A β-strand with a free edge poses a double chemical problem. Its backbone amides and carbonyls need hydrogen-bond partners, while the oily side chains around it need cover from water. Such an edge, flanked by helices, is the site here on a class I SAM-dependent methyltransferase from Staphylococcus haemolyticus, and the binder is a 73-residue miniprotein. All the structures and changes in binding that follow are computed, not measured.

Target sequence: MTKDIFSNQYWEKAWEADPNTQDKRMKRAGLGDTSAPGFEKWAENFNKNSFTEESQQRTKRIMNWIEQQTGRFSNLSVLDIGAASGVFSVPFAKEGAKVTALEPSPILHDMLKNNANHYGVALKTLNQSFEDARLEELGQHELVLRQCVQQ

Starting binder: MRKFLVVIIENEDGSIRAFLFPQPPNAKEVLELFRKVLADLKGYDDDDDDDDDDDVALVADRLSIDPADVFYR

Backbone model:
């Protein structure tokens, strides 16, 4: 029996979790310290690997799966939370999506802008975290993406 | 048109799991769903001794979503 996961009543019950425990989970999940030593080297390696043939094929498989639910991406409004180098933002924009990309790291945000320019796509980019963003200023989005890398 | 949230997790070995949800109605609930998915996958719940962080079917069942809405790689 499928619950009605589109109702506000369902979501209100799902969100009664302890905020302090959830904050710890976010830190453990690698939403962590972008000022740590070695981050710039990690970000450079991440950026170098973002648009290899292997990475583009992987991204394409994920996007094909998403497209089965959303339909074609042309004019689809997309919010990419933690966009990093643009590994999803750029391909979505290539497909005609209207992408807004949030990236709190200044280093990754610069790489994101450079990659958008290199691939000739228009992105709205913001150098801020989703937690700090004023959501009403971001507008409504038909698709929200959130990615995390486990270590 | 329905609105969607996709959570994408890259594992340590480079494999990717992705979960598609109906988009929660506001930013607070989006953040809480992210936290729940990440905790369930990584076993970072302080009282949870879960050995199988890669079981996407278990996560889908716990979140009451159709397994067909889960990408597994």
């Amino acid at each position: 029996m499928t619950k009605d996961i589109f109702s506000n009543q369902y979501w209100e019950k799902a969100w009664e979790a302890d905020p302090n425990t959830q904050d710890k989970r976010m830190k453990r999940a690698g939403l962590g310290d972008t000022s740590a030593p070695g981050f710039e080297k990690w970000a450079e390696n991440f950026n170098k690997n973002s648009f290899t043939e292997e990475s583009q094929q992987r991204t394409k498989r994920i996007m094909n799966w998403i497209e089965q639910q959303t339909g074609r991406f042309s004019n689809l409004s997309v919010l990419d939370i933690g966009a990093a180098s643009g590994v999803f933002s750029v391909p979505f924009a290539k497909e005609g999506a209207k992408v807004t990309a949030l990236e709190p790291s200044p280093i990754l945000h610069d790489m994101l802008k450079n990659n958008a320019n290199h691939y000739g796509v228009a992105l709205k980019t913001l150098n801020q975290s989703f937690e700090d963003a004023r959501l009403e200023e971001l507008g409504q989005h038909e698709l929200v993406l959130r990615q995390c890398v486990q270590q | 048109m329905r609105k969607f949230l996709v959570v994408i997790i890259e594992n340590e070995d480079g494999s990717i799991r992705a979960f598609l949800f109906p988009q929660p109605p506001n930013a607070k609930e989006v953040l809480e769903l992210f936290r729940k998915v990440l905790a369930d996958l990584k076993g970072y719940d302080d009282d949870d001794d879960d050995d199988d962080d890669d079981d996407v079917a278990l996560v889908a069942d716990r979140l009451s979503i159709d397994p067909a809405d889960v990408f597994y790689r």

At the outset, the binder's first strand pairs with the target's backbone from Glu142 to Gln150. Its second and third strands lie against the target helix carrying Arg58, Ile62 and Trp65, and its first helix reaches the target's Phe130 and Leu135. Each variant is built on, and compared with, the best design so far.

The first variant is L5P/R17E/F19L. The binder's Leu5 rests on the target's Val144, Arg17 has no lasting contact, and Phe19 grazes the target's Trp65. The predicted effect on binding is unfavorable, and the variant is dropped. No reliable docked structure emerges. Proline, which lacks an amide hydrogen and bends strands, may disturb the pairing strand, though it is not tested alone.

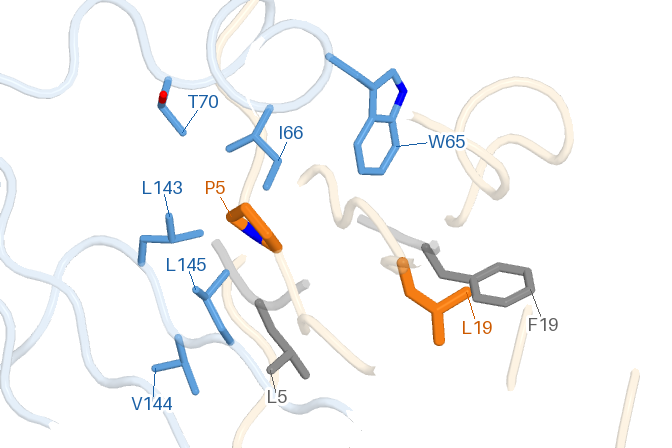
L5P and F19L laid onto the earlier pose near the target's Trp65 and Val144, with old side chains gray, new ones orange and target residues blue. In every panel, a dashed line is a polar contact in that particular model; some don't hold up in repeat predictions, and the text doesn't count them.

F19L/F34L/K42R alters Phe19 again, along with Phe34, which touches the target's Ile81 and Arg146, and Lys42, which touches its Gln150. This leaves a stronger predicted binder, and all three substitutions are carried forward. Leu19 still grazes Trp65, Leu34 keeps only Arg146, and Arg42 has no stable partner. The binder shifts, bringing its Ile8 against the target's Ile62. That repositioning may matter, since the substituted residues themselves gain no contacts.

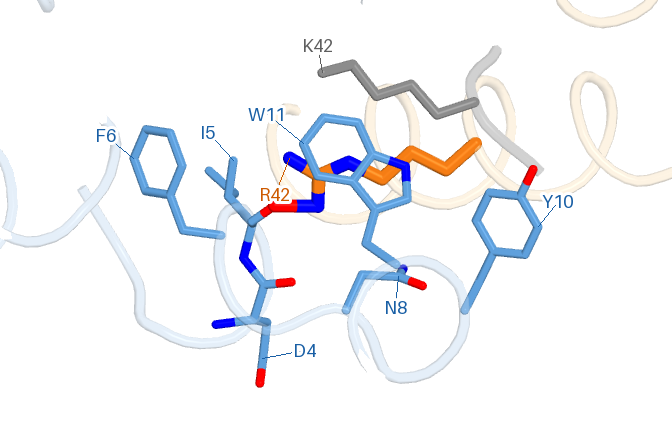
K42R, with the old binder laid onto the new pose, near the target's Phe6, Tyr10 and Trp11.

F71Y adds a hydroxyl to a third-strand ring that lies against the target's Arg61, Ile62 and Trp65. In the model, it does not appreciably alter binding, so Phe71 stays. The pose moves, and tyrosine keeps Ile62 and Trp65 while losing Arg61. Either aromatic ring seems able to cover this patch.

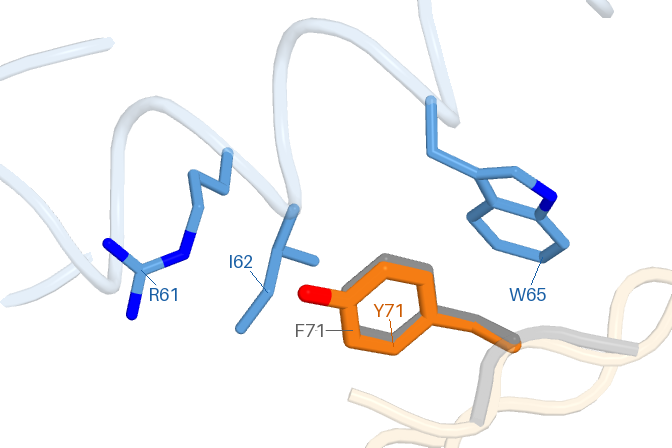
F71Y beside the target's Arg61, Ile62 and Trp65.

Next comes E10P/L20R/G43R/R73N. The binder's Glu10 forms a salt bridge with the target's Arg58 and backbone hydrogen bonds with Cys148 and Gln150. Leu20 lies on the target's Trp65 and Gln69, Gly43 has no lasting contact, and Arg73 brushes its Arg61. The modelled complex is likely tighter, and this becomes the best design so far.

In the shifted pose, Pro10 gives up those polar bonds and rests on the target's Gln147. Arg20 keeps leucine's contacts and adds a hydrogen bond to the Trp65 backbone, Asn73 makes a backbone hydrogen bond to Arg61, and Arg43 stays unengaged. Arginine plausibly suits position 20 because its long stem can pack while its tip donates hydrogen bonds, but no single substitution can take the credit.

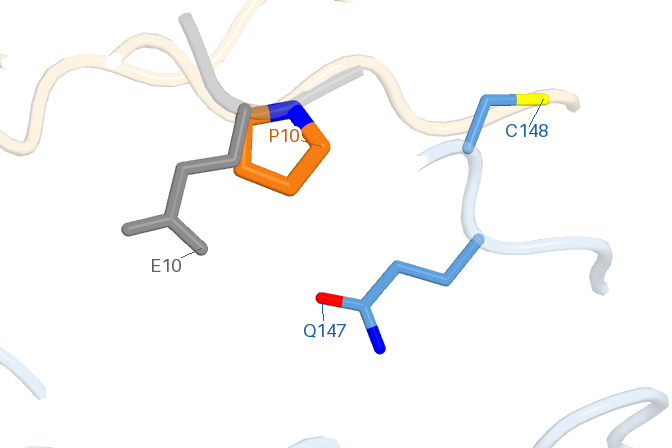
E10P, with the old binder laid onto the new pose, beside the target's Gln147 and Cys148.

I16L changes a second-strand residue that now only skims the target's Arg58, Ile62 and Phe88. The model flags an affinity gain, and the substitution is kept. Leu16 settles against Arg58 and Phe88. Leucine has the same atoms as isoleucine but branches one carbon farther out, which probably puts its bulk within better reach of the aromatic ring and the arginine's stem.

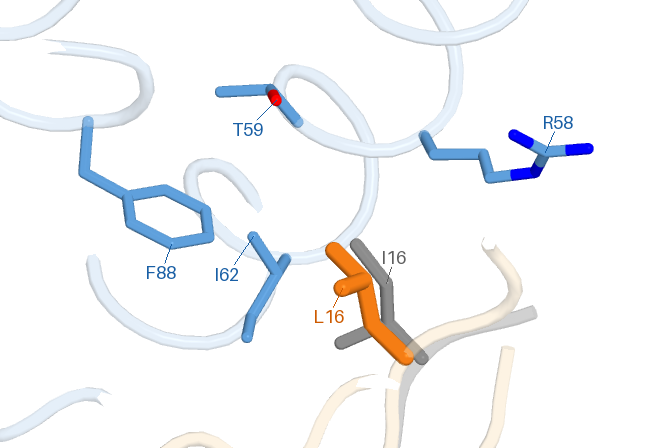
I16L among the target's Arg58, Thr59, Ile62 and Phe88.

A18L enlarges a binder side chain that sits on the target's Trp65. According to the prediction, it makes the binder worse at holding the target, so alanine remains. Leu18 reaches Ile62 as well as Trp65, but the binder's Ile8 loses Ile62, and the contacts of Ile8 and Pro10 along the target strand rearrange. The extra bulk may simply displace a neighbor that already fits.

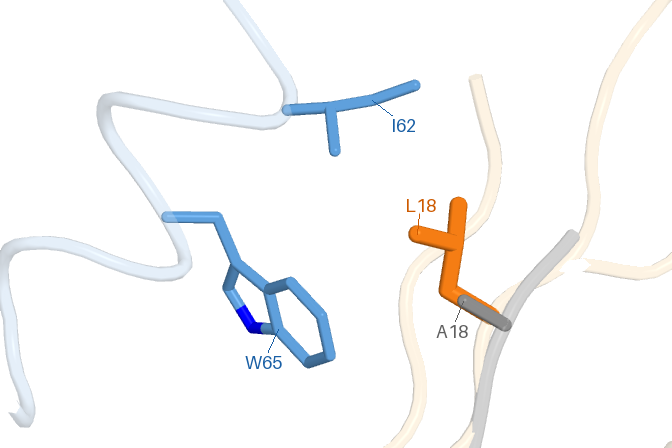
A18L, with the old binder laid onto the new pose, against the target's Ile62 and Trp65.

In D13E/L19A/D69N/F71Y, the original Asp13 brushes the target's Arg58, Leu19 and Asp69 brush its Trp65, and Phe71 covers Arg61, Ile62 and Trp65. The computed verdict is unfavorable. Glu13 has no steady partner and Tyr71 again loses Arg61. Elsewhere, the binder's Leu16 leaves Phe88 and its Ala68 loses a backbone hydrogen bond to Trp65. F71Y was about neutral alone on an earlier design, so suspicion leans toward the other substitutions.

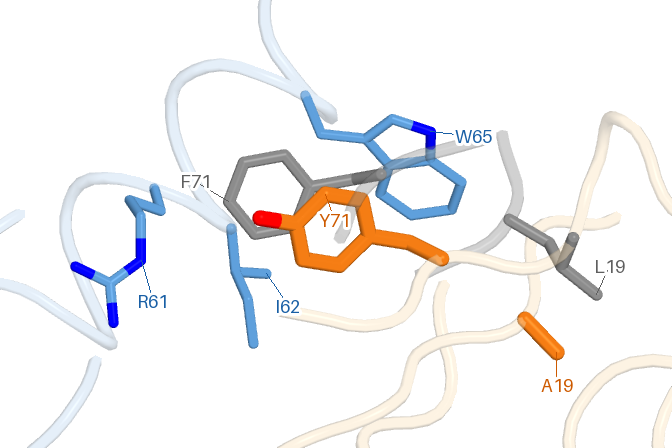
F71Y and L19A near the target's Arg61, Ile62 and Trp65.

E29D/L38E/D55L changes two binder residues without stable target contacts, plus Leu38, which touches the target's Cys148. The result is expected to be an about equally good binder and is not adopted. Glu38 keeps Cys148 and adds a salt bridge to the target's Arg146, while positions 29 and 55 remain unengaged. The ion pair may only repay the cost of taking its charges out of water.

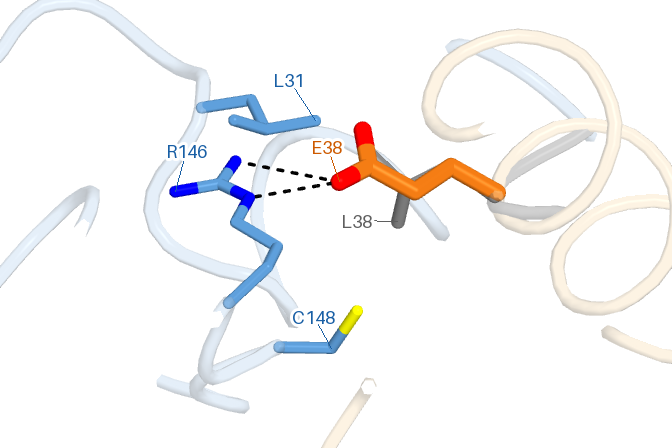
L38E, with the old binder laid onto the new pose, near the target's Leu31, Arg146 and Cys148.

R2F/Q23R/F71Q replaces Arg2, which skims the target's Gln69 and Glu142; Gln23, which hydrogen-bonds to the target's His141 backbone and touches Val144; and Phe71 on the helix patch. In this binder, the combination sharply reduces predicted binding. The pose shifts and Phe2 finds the target's Leu79, His141 and Val144, but neither Arg23 nor Gln71 holds on to anything. Losing both sets of contacts probably outweighs the new packing.

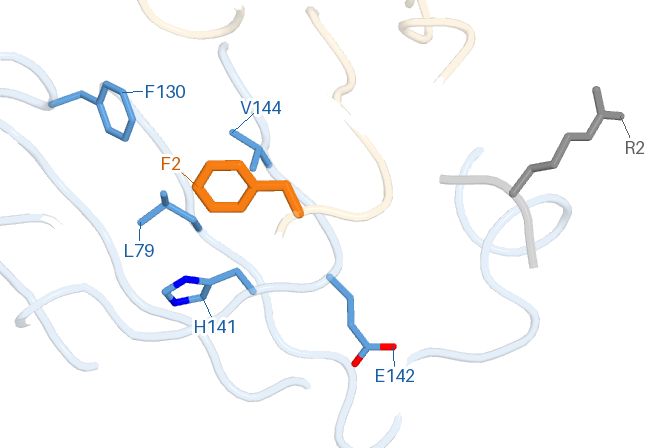
R2F, with the old binder laid onto the new pose, near the target's Leu79, His141 and Val144.

I8V/P10M/Q23N/L38F touches Gln23 too. It also alters Ile8, which packs against the target's Ile62 and Phe88 while pairing with its strand, Pro10 on Gln147, and Leu38 on Cys148. The predicted complex is likely much looser. Val8 keeps the same partners, and Met10 touches the target's Phe46 and restores backbone bonds to Cys148 and Gln150. However, the binder shifts, Asn23 and Phe38 disengage, and Leu16 loses Phe88. Asparagine may be too short to do glutamine's job, and the longer strand pairing does not rescue the variant.

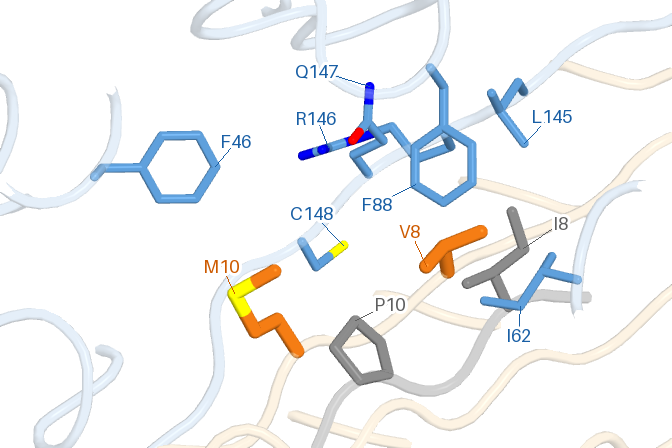
I8V and P10M near the target's Phe46, Ile62, Phe88 and Cys148.

With V6A/V7T/Q23E/L34M, Gln23 changes alongside Val6, which pairs with the target strand and nestles against Ile66, Leu143 and Leu145. Val7 grazes the target's Arg146 and Cys148, and Leu34 rests on Arg146. The prediction flags a large affinity loss and gives no trustworthy pose. Alanine could leave a hollow at position 6, and Glu23 cannot donate a side-chain hydrogen bond as glutamine does, but these effects cannot be separated.

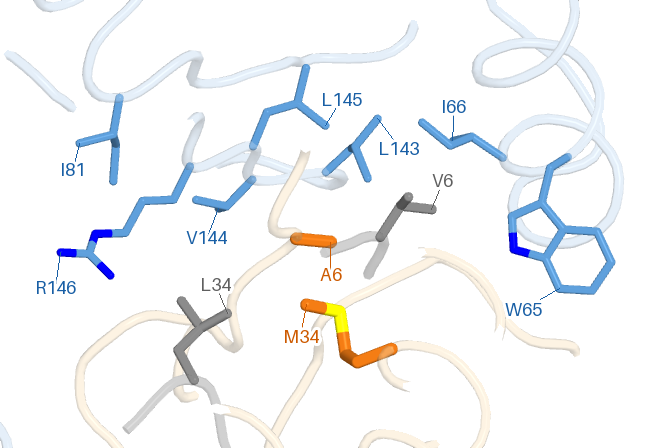
V6A and L34M near the target's Ile66, Ile81, Leu143, Leu145 and Arg146.

L19Q makes a residue polar that has only glancing contact with the target's Trp65. The model finds the binder worse at holding the target. Gln19 still grazes Trp65, but the binder's Leu16 loses Phe88 and its Arg20 loses the hydrogen bond to Trp65. Leu16 also slipped in the variant carrying L19A, so a sizeable hydrophobic residue at 19 may help position the second strand.

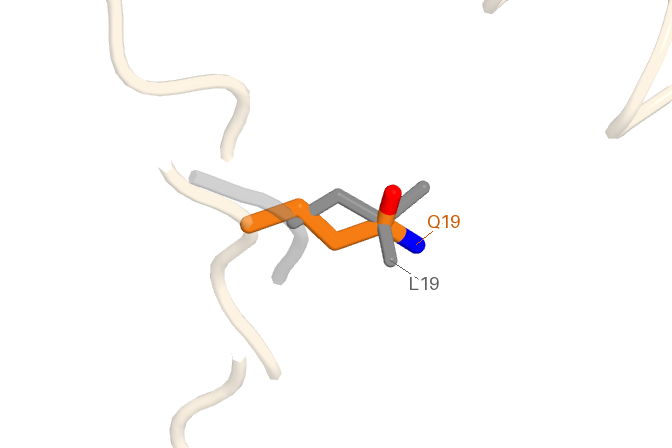
L19Q, with the old binder laid onto the new pose and no target residue close enough to draw.

M1S/V6Q/A27Y/F71I changes Met1, which lies on the target's Thr70, Leu76 and Glu142, and Ala27, which touches its Leu135, together with Val6 in its hydrophobic niche and Phe71 by Trp65. The predicted effect is strongly unfavorable, with no dependable placement of the binder. Burying glutamine's polar amide at position 6 is one plausible cause among several.

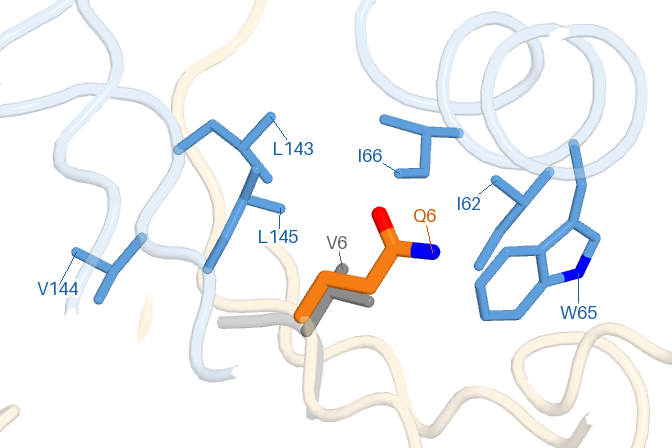
V6Q laid onto the earlier pose, near the target's Ile66, Leu143 and Leu145.

Y72F removes a hydroxyl from a third-strand residue that makes no lasting target contact. It leaves an about equally good binder in the prediction, and tyrosine is retained. Phe72 is just as uninvolved, so the hydroxyl appears to matter little.

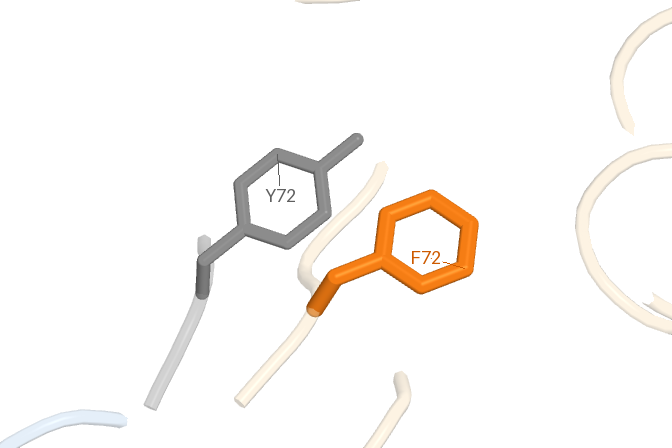
Y72F, with no target residue close enough to draw.

I9N/R42K/D55E changes Ile9, which just reaches the target's Cys148, and the unengaged Arg42 and Asp55. Computed binding falls steeply. The binder adopts a different pose, in which Asn9 touches Cys148 and pairs with the target's Arg146 backbone, while Lys42 skims its Tyr10. Arg146 was the partner of the binder's Val6 and Ile8, so the strand may have slipped out of register.

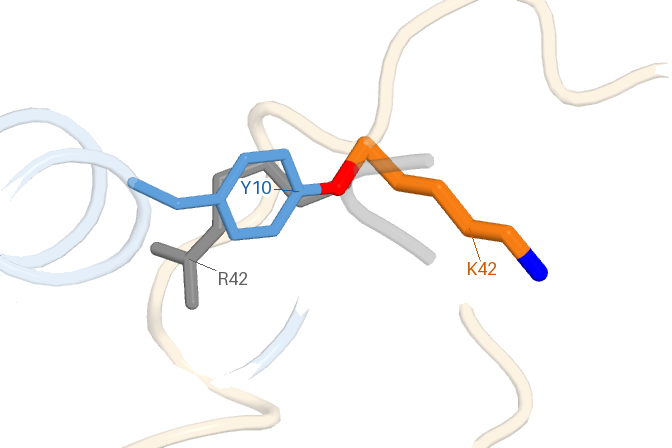
R42K, with the old binder laid onto the new pose, near the target's Tyr10.

V6Y/R20Y/L38R/F71M replaces Val6 against the target's Ile66, Leu143 and Leu145, Arg20 on Trp65 and Gln69, Leu38 on Cys148, and Phe71 on the helix. The complex is predicted to be far looser, and the model cannot settle on a pose. Tyrosine may be too large for valine's niche, although the accompanying substitutions could also be responsible.

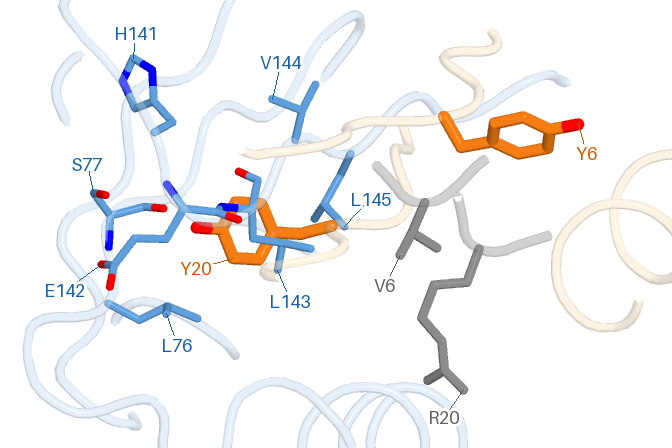
V6Y and R20Y laid onto the earlier pose, near the target's Leu76 and His141 through Leu145.

In L5G/I9Y/L16N/R17T, the outgoing Leu5 touches the target's Val144, Ile9 grazes Cys148, Leu16 lies on Arg58 and Phe88, and Arg17 has no steady partner. The computed flag is for a large loss of affinity. In a shifted pose, Tyr9 packs against Cys148, but Gly5 hardly reaches Val144, Asn16 trades its partners for Ile62, and Arg20 loses its hydrogen bond. Less hydrophobic cover and a floppier first strand are likely contributors.

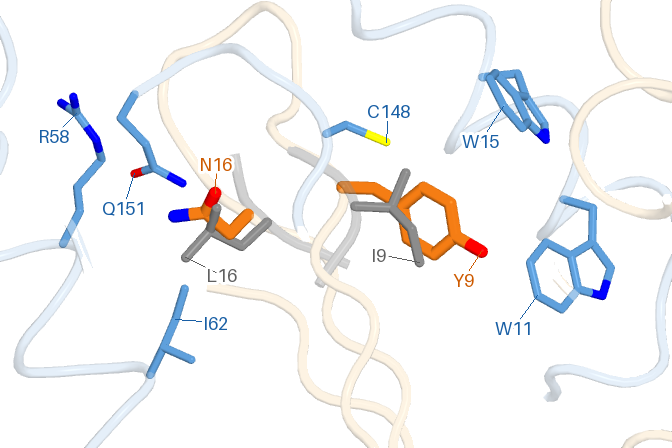
L16N and I9Y, with the old binder laid onto the new pose, near the target's Arg58, Ile62 and Cys148.

L41Y places an aromatic ring at a first-helix position with no stable target contact. According to the prediction, the binder holds the target less well. Tyr41 reaches the target's Arg28 and the pose shifts, but the contacts do not explain the decline.

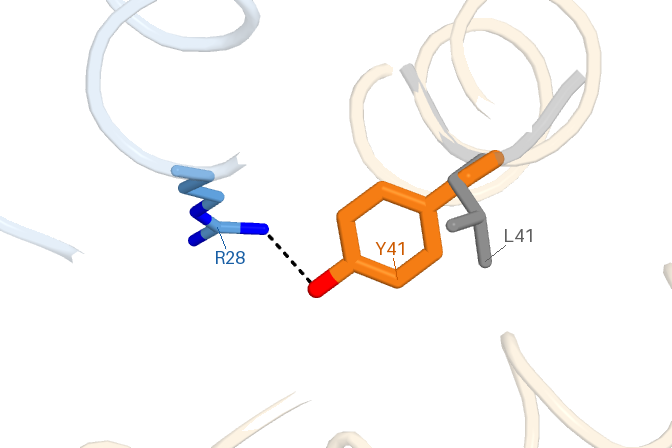
L41Y, with the old binder laid onto the new pose, beside the target's Arg28.

The best design overall is the one reached with I16L, carrying E10P/I16L/F19L/L20R/F34L/K42R/G43R/R73N. It is predicted to bind far better than the start, with a confidently modelled interface.

Final binder: MRKFLVVIIPNEDGSLRALRFPQPPNAKEVLELLRKVLADLRRYDDDDDDDDDDDVALVADRLSIDPADVFYN

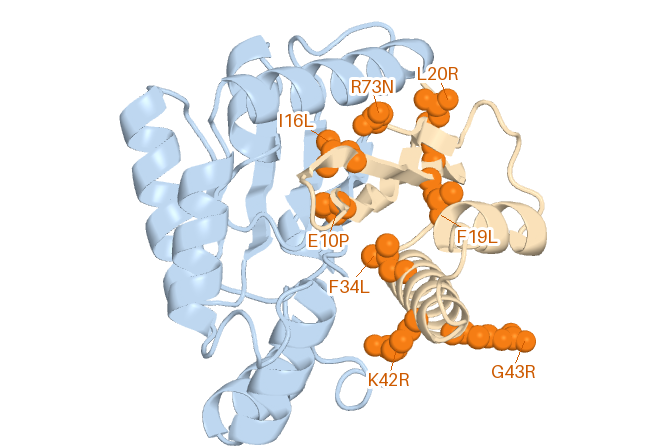
The whole final complex, with the target pale blue, the binder pale orange and side chains that differ from the start as orange spheres.

For this target, the predictions favor a binder strand that pairs through positions 4, 6 and 8 with the target's backbone from Glu142 to Cys148 and covers the nearby hydrophobic surface. That means Leu5 on the target's Val144, Val6 among Ile66, Leu143 and Leu145, and Ile8 on Ile62 and Phe88. Proline is accommodated at position 10, beyond this paired stretch.

Against the target's helix, they favor leucine at 16, a small residue at 18, arginine at 20 and an aromatic ring at 71, with leucine at 19 as likely support. Gln23 supplies a hydrogen bond to the target's His141 backbone, and the binder's Ala27, Val30 and Leu31 cover its Leu135 and Phe130.

The clearest things to avoid, each tested alone, are leucine at 18, glutamine at 19 and tyrosine at 41. Every variant altering position 5, 6, 9 or 23 also fares worse, though always with other substitutions present. Here, a new contact or salt bridge does not by itself raise predicted affinity, and the models favor side chains that fit while leaving their neighbors' contacts in place.